# Antibody variants against a Dermacoccaceae single-strand DNA-binding protein

The target is a single-strand DNA-binding protein from Dermacoccaceae.

Target (residues written without a prefix): MTTTPPPDTLVHCNEVHLIGVVRAEPEVRTLPSGDEIVALRVAVERAAADRRSARSPRSDLFDVTCFSAATRRTGRSLADGDLVELRGAMRRNVRRGPGGVTSRMDLEARTLSRRSPRRSAG

Starting Fv (heavy chain H:, light chain L:, each numbered sequentially): VH: EVQLVQSGAEVKKPGESLKISCKASGYSFIYYWIGWVRQMPGKGLEWMGIIYPFESDIRYSPSFQGQVTISADKSISTAYLQWSSLKASDTAMYYCARLHPILNSFRYWGQGTLVTVSS VL: DIQMTQSPSSLSASVGDRVTITCQASQDINYYLNWYQQKPGKAPKLLIYDAKTLQTGVPSRFSGSGSGTDFTLTISSLQPEDIATYYCQQGYDWYIFTFGQGTKVEIK

Predicted structure:
Amino acid sequence: MTTTPPPDTLVHCNEVHLIGVVRAEPEVRTLPSGDEIVALRVAVERAAADRRSARSPRSDLFDVTCFSAATRRTGRSLADGDLVELRGAMRRNVRRGPGGVTSRMDLEARTLSRRSPRRSAG
Amino acid sequence: EVQLVQSGAEVKKPGESLKISCKASGYSFIYYWIGWVRQMPGKGLEWMGIIYPFESDIRYSPSFQGQVTISADKSISTAYLQWSSLKASDTAMYYCARLHPILNSFRYWGQGTLVTVSS
Amino acid sequence: DIQMTQSPSSLSASVGDRVTITCQASQDINYYLNWYQQKPGKAPKLLIYDAKTLQTGVPSRFSGSGSGTDFTLTISSLQPEDIATYYCQQGYDWYIFTFGQGTKVEIK
């Protein structure tokens, strides 16, 4: 078993930590493989110290994808307005078309937790 | 329920301006793209462009770039399609539709606005 | 733009027939292909997304298949209410959403 990482070794890192509000209803998507994913959007307010001017955006909106059973289960239970905490990785998705290459960033959730009270069962 | 309600049919002459509307309800308007689709009489569907009201991000089909203006008023959950100078070839049915940003499909459609441009 | 070509442009079939409509993309679009039904005088209705996933409320006689460049919409047993024009639409491009030219289905 390893007790500590090797000193002075530079490893690659891709880690994101967000606390924010779900916007738009989460969507379940079935891939061609038959696997399900859950897609959601999370808005994160910018701290005043992070705004360069009064015209700077007040929030950033992130697309988040849930692949694991645990994150899909949590994601499926969320609704617009729920406060969530997530940790994950930033993913750049690239697509090539006749007009050239386009890319879009999204976040792959490794953990996803509801931080708002659960809604009553209807 | 999600609804997109478009403004009524228009009869116009060439050279006139026009702005048609698509009022959304039943969801958080600014977090979904709204697209516009043209259907000329007897013809197929042509997407014209989309707007993301949250950031006022507008993308046009190359065929419609510079031909129309897409906009939105977030305060009244309404998207618009506008011509500064109509042509007879603009005679068509125009639909607004809500794009799911991850699925890239148009699940909800307005009822359509018939625009007739004739002298 | 990614071009979408449907075949046939129109067809006539009897009630109960199996109907097949094809759609070809001008490049690989993975599984990002949607199918719509438009009845006369009505707005289009989403039938299938991601090539084969039925939208809620769509009858099970509709099915989709394919990936890459070649896609198929199948109606296993044509019903009178299926008289419509059917469109494919690529969702691969995040900002450009091309439709096929349509396939008109009629009962003979």

All structures and outcomes here are computed predictions, not measurements, and real binding may differ.

## Variant 1

H:F54->W + L:Y31->V + L:Y32->Q + L:Y92->D ranks far worse than the starting design, which remains the baseline. Originally, H:F54 rests against S59 and L61, L:Y31 against P32, and both L:Y32 and L:Y92 against R95. The variant cannot be placed reliably. Losing aromatic rings around R95 may hurt, but no swap is isolated.

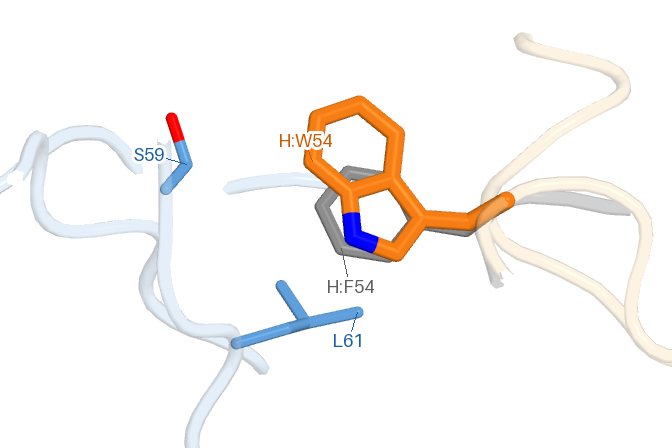
H:F54->W overlaid on the baseline pose near S59 and L61, with the old side chain gray, the new one orange and target residues blue. Here and below, any dashes link polar atoms that lie close in one sampled model; the discussion ignores those that don't recur across predictions.

## Variant 2

With H:Y31->D, predicted binding is much weaker. The tyrosine hydrogen-bonds to R23 and lies against R23 and L61, whereas the variant has no dependable pose. Aspartate could pair with arginine, but probably cannot replace the ring's broad surface.

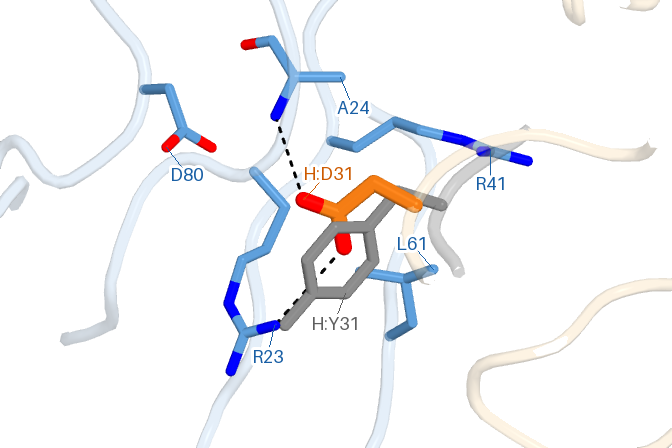
H:Y31->D beside R23, R41 and L61.

## Variant 3

H:R107->L leaves computed binding essentially unchanged and is not adopted. A salt bridge to E27 disappears, and leucine finds no lasting contact. The bridge appears dispensable, perhaps offset by shifts such as H:P101 meeting E27.

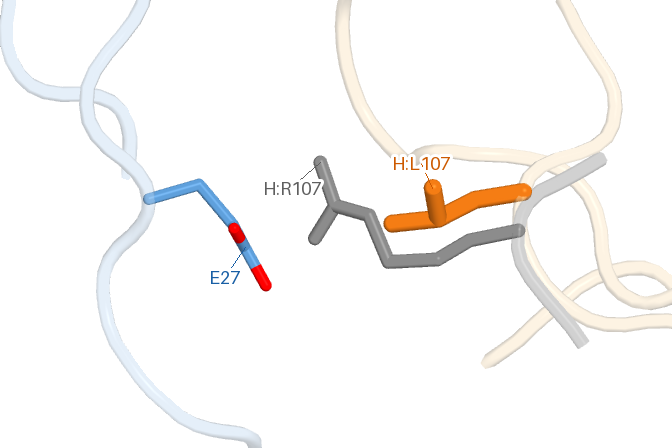
H:R107->L near E27.

## Variant 4

H:F54->Y ranks about level, so the baseline stands. Packing against S59 and L61 gives way to a hydrogen bond with the S59 backbone, while H:Y52 loses its bond to R41. The exchange seems roughly even.

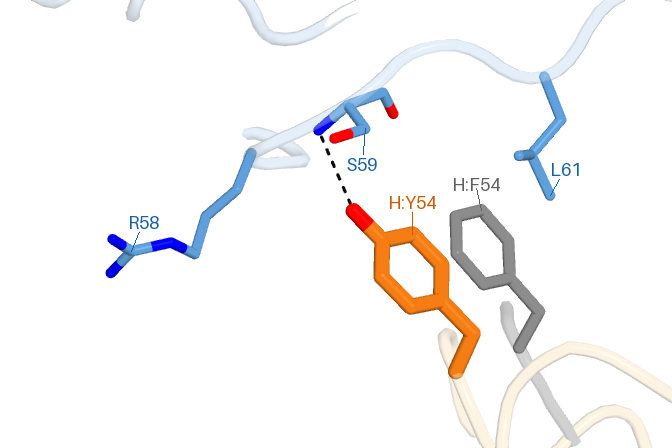
H:F54->Y with R58, S59 and L61.

## Variant 5

Computed binding goes up with H:H100->Q + L:D50->G, which becomes the baseline. Histidine hydrogen-bonds to E27, whereas glutamine leans on R29, and H:Y32 bonds to E27 instead. Glycine gives up the salt bridge from L:D50 to R29 and only grazes P32. Rearrangement around E27 and R29 may help, but this comparison cannot separate the swaps.

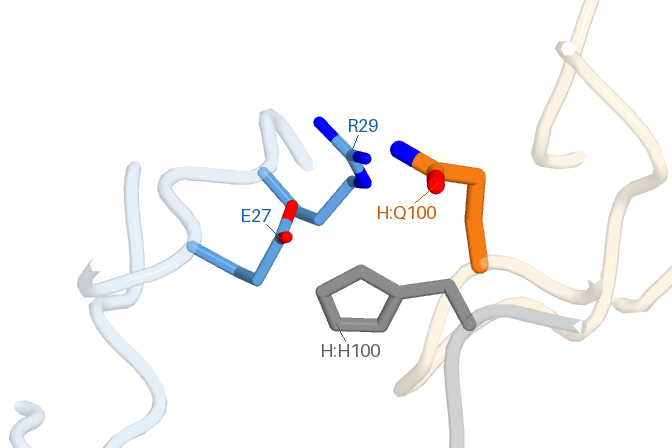
H:H100->Q with E27 and R29.

## Variant 6

H:I102->M is inferior by the score and is dropped. Both side chains contact R29, I37 and A39, so the contacts do not explain the decline.

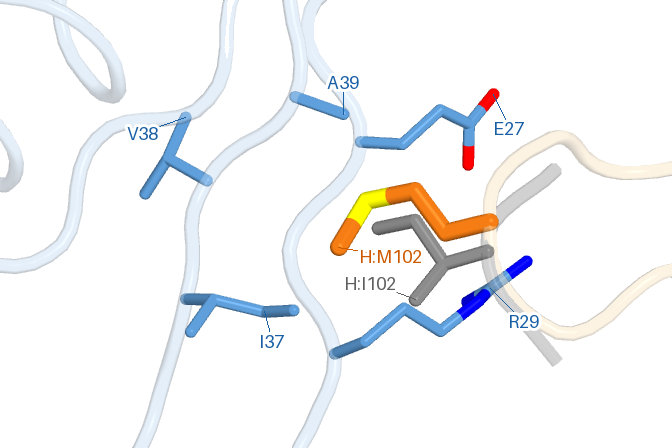
H:I102->M near R29, I37 and A39.

## Variant 7

The reversion L:G50->D makes little difference to the ranking, and glycine stays. The salt bridge to R29 returns, while H:Y32 loses its bond to E27. Because this variant carries only H:H100->Q relative to the start, that swap probably accounts for the gain in variant 5.

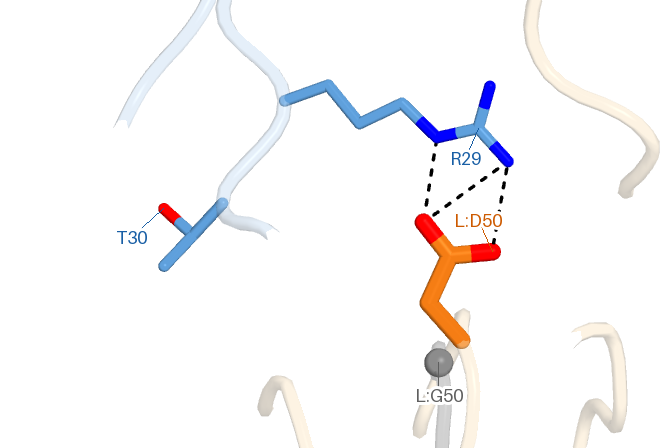
L:G50->D beside R29 and T30.

## Variant 8

For H:Y32->L + H:P101->D + L:Y32->F + L:Y49->S, computed binding goes down sharply. In the baseline, H:Y32 and L:Y32 hydrogen-bond to E27 and R95 respectively, H:P101 touches E27, and L:Y49 lies against R29. The variant's pose is uncertain. Removing the tyrosines or placing an acid near E27 could each contribute.

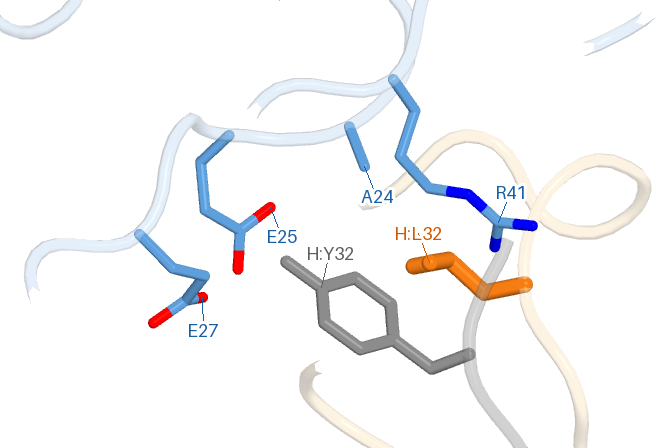
H:Y32->L with A24, E27 and R41.

## Variant 9

H:L99->Q ranks better and joins the baseline. Neither residue contacts the target consistently, although H:Y31 now packs against R41 and L:Y49 hydrogen-bonds to the T30 backbone. The benefit may be indirect, through the shape of the CDR-H3 loop that holds this position.

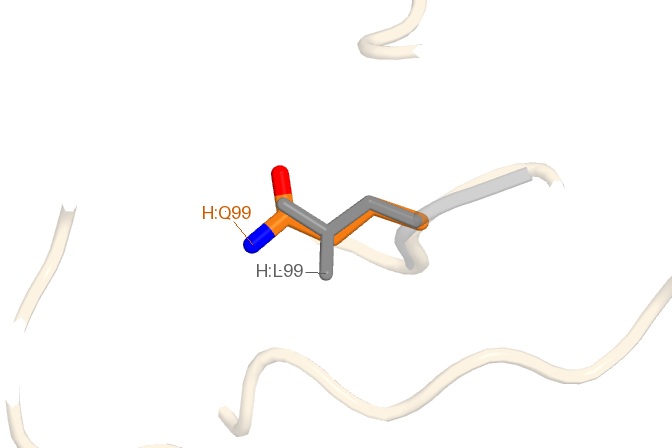
H:L99->Q, with no target residue close enough to draw.

## Variant 10

Predicted binding is weaker with H:I102->M + L:G50->D, and the baseline is retained. H:M102 keeps the A39 contact but trades R29 and I37 for D63 and V64, while L:D50 restores the R29 salt bridge. Variants 6 and 7 suggest that methionine is the likelier liability here.

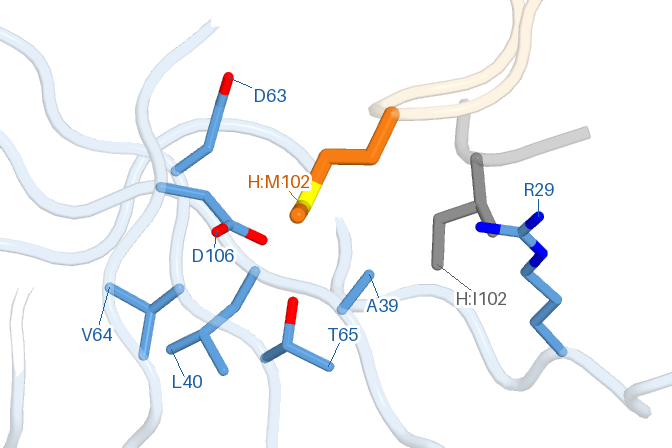
H:I102->M among R29, A39, D63 and V64.

## Variant 11

H:W33->S + H:P101->I + H:I102->M + L:G50->D is superior by the score, and all four swaps carry forward. Where proline meets E27, H:I101 spans A24, E27 and R41, and its backbone hydrogen-bonds to R29. H:M102 lies against D63 and D106, away from the old isoleucine's partners. H:S33 loses the tryptophan's marginal contact with R104, and L:D50 settles against P32.

Only H:W33->S + H:P101->I distinguishes this from variant 10. That pair may reshape CDR-H3 so that methionine fits, though neither swap can be credited alone.

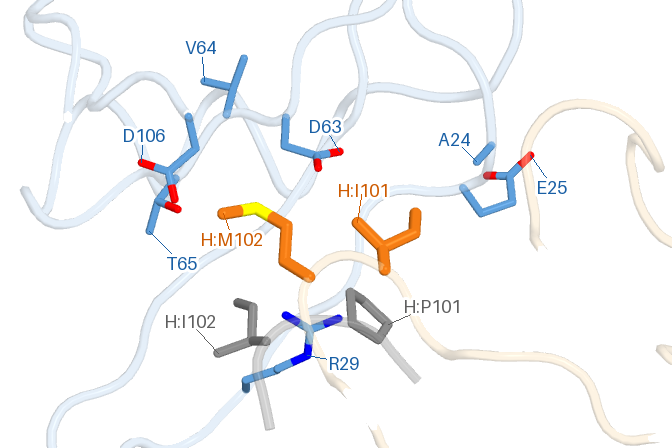
H:P101->I + H:I102->M with A24, R29, D63 and D106.

## Variant 12

H:Y31->L + H:I101->T ranks far worse. Leucine still contacts R23 and L61 but loses the hydrogen bond to R23. Threonine bonds to E27 and touches R41, giving up A24 and the backbone bond to R29. The new polar contact apparently cannot repay the combined losses.

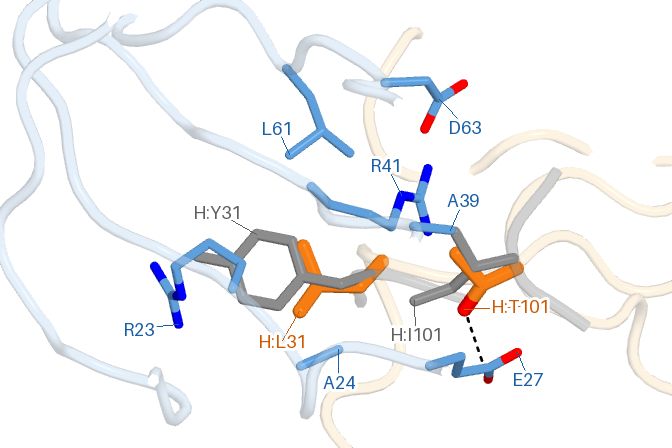
H:Y31->L + H:I101->T near R23, E27, R41 and L61.

## Variant 13

Predicted binding holds roughly steady with H:Q100->Y, so glutamine remains. In this baseline it only brushes E27, whereas tyrosine lies against E27 and R29, and H:R98 gains a salt bridge to E27. H:I101 loses contact with A24, which may offset those additions.

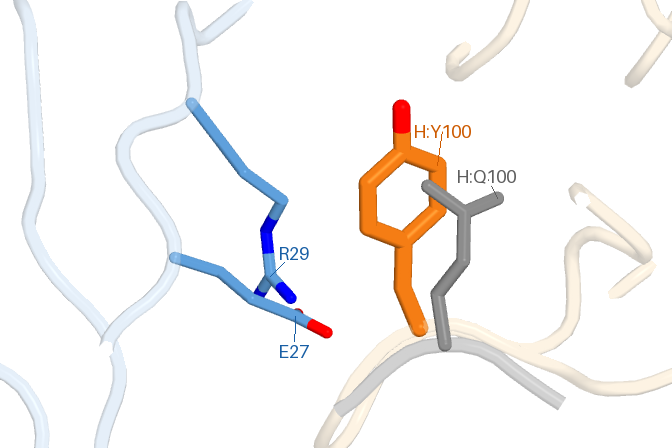
H:Q100->Y beside E27 and R29.

## Variant 14

Computed binding goes down with H:Y31->T + H:Y32->I + L:Y31->L + L:Y95->Q. H:T31 loses the L61 contact and the hydrogen bond to R23, while H:I32 keeps A24 but loses the bond to the E25 backbone. L:L31 preserves the P32 contact, and L:Q95 scarcely reaches R104, which the tyrosine rests against. Smaller side chains probably cover these surfaces less well, though their individual costs are unknown.

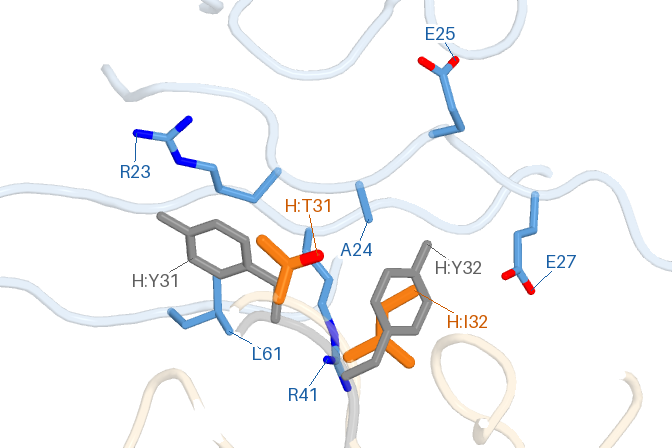
H:Y31->T + H:Y32->I with R23, A24, E25 and L61.

## Variant 15

H:F54->Y + H:M102->Q + L:W94->Y + L:F97->Y is comparable by the score and is not kept. H:Y54 again bonds to the S59 backbone. H:Q102 retains D63, leaves D106 and hydrogen-bonds to T65 and the L40 and V64 backbones. L:Y94 covers much the same patch as tryptophan and adds a bond to R95, while L:Y97 just reaches R104. The extra hydrogen bonds may merely repay the cost of removing water from polar groups.

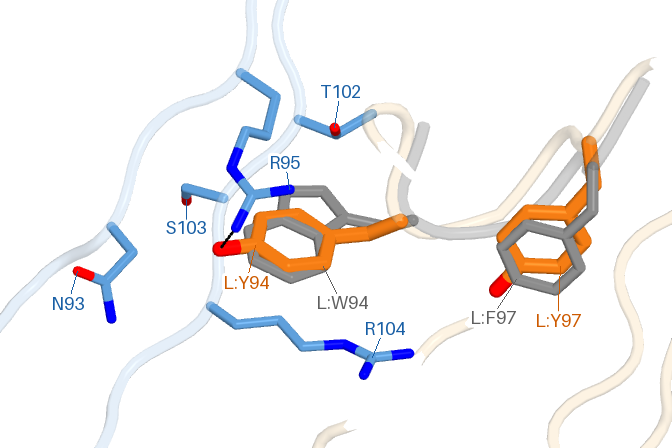
L:W94->Y + L:F97->Y near N93, R95, T102 and R104.

## Variant 16

With H:R98->L + L:Y31->R, predicted binding is far weaker. H:L98 loses a faint contact with E27, and L:R31 touches P32 as tyrosine does. These small changes do not explain so large a drop, although H:R98 might support the CDR-H3 conformation.

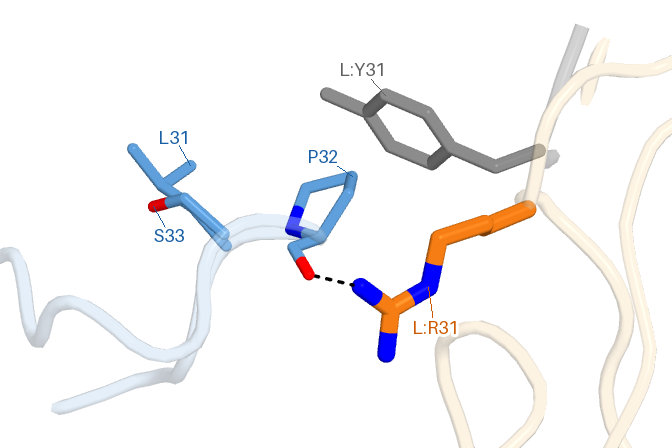
L:Y31->R beside target residues L31, P32 and S33.

## Final design and target preferences

Variant 11 is the best overall, ranking far better than the start with a confidently predicted interface. It carries H:W33->S + H:L99->Q + H:H100->Q + H:P101->I + H:I102->M, with the light chain back at its original sequence.

Final Fv: VH: EVQLVQSGAEVKKPGESLKISCKASGYSFIYYSIGWVRQMPGKGLEWMGIIYPFESDIRYSPSFQGQVTISADKSISTAYLQWSSLKASDTAMYYCARQQIMLNSFRYWGQGTLVTVSS VL: DIQMTQSPSSLSASVGDRVTITCQASQDINYYLNWYQQKPGKAPKLLIYDAKTLQTGVPSRFSGSGSGTDFTLTISSLQPEDIATYYCQQGYDWYIFTFGQGTKVEIK

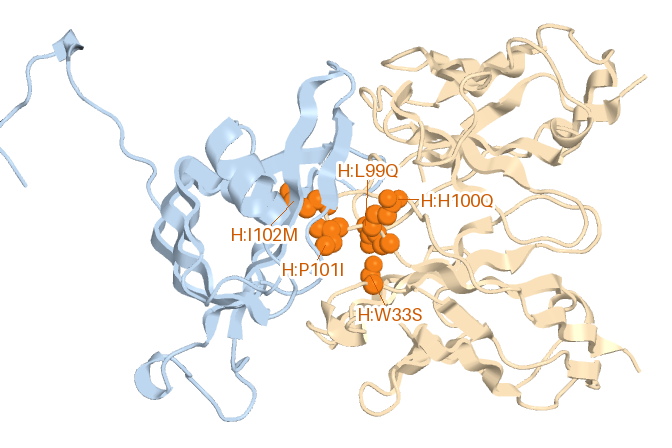
The final complex, with the target pale blue, the binder pale orange and side chains that differ from the start as orange spheres.

The predictions favor aromatic side chains against this arginine-rich surface. H:Y31 covers R23 and L61, and every variant replacing it ranks worse, although only aspartate is tested alone. H:Y32 meets A24, L:Y31 meets P32, and L:Y32, L:Y92, L:W94 and L:Y95 line the strands bearing R95 and R104. Support for these rings comes from combined swaps. Tyrosine appears tolerated in place of H:F54 and L:W94.

In CDR-H3, the predictions favor glutamine at H:99 and H:100, with tyrosine comparable at the latter. They also favor a hydrophobic H:I101 across A24, E27 and R41, in combination with H:S33 and H:M102. They disfavor introducing H:M102 alone, replacing interface tyrosines with smaller side chains, and combining H:R98->L + L:Y31->R. Extra salt bridges to E27 or R29 bring no clear predicted gain, suggesting that loop shape and surface fit matter more here than charge pairing.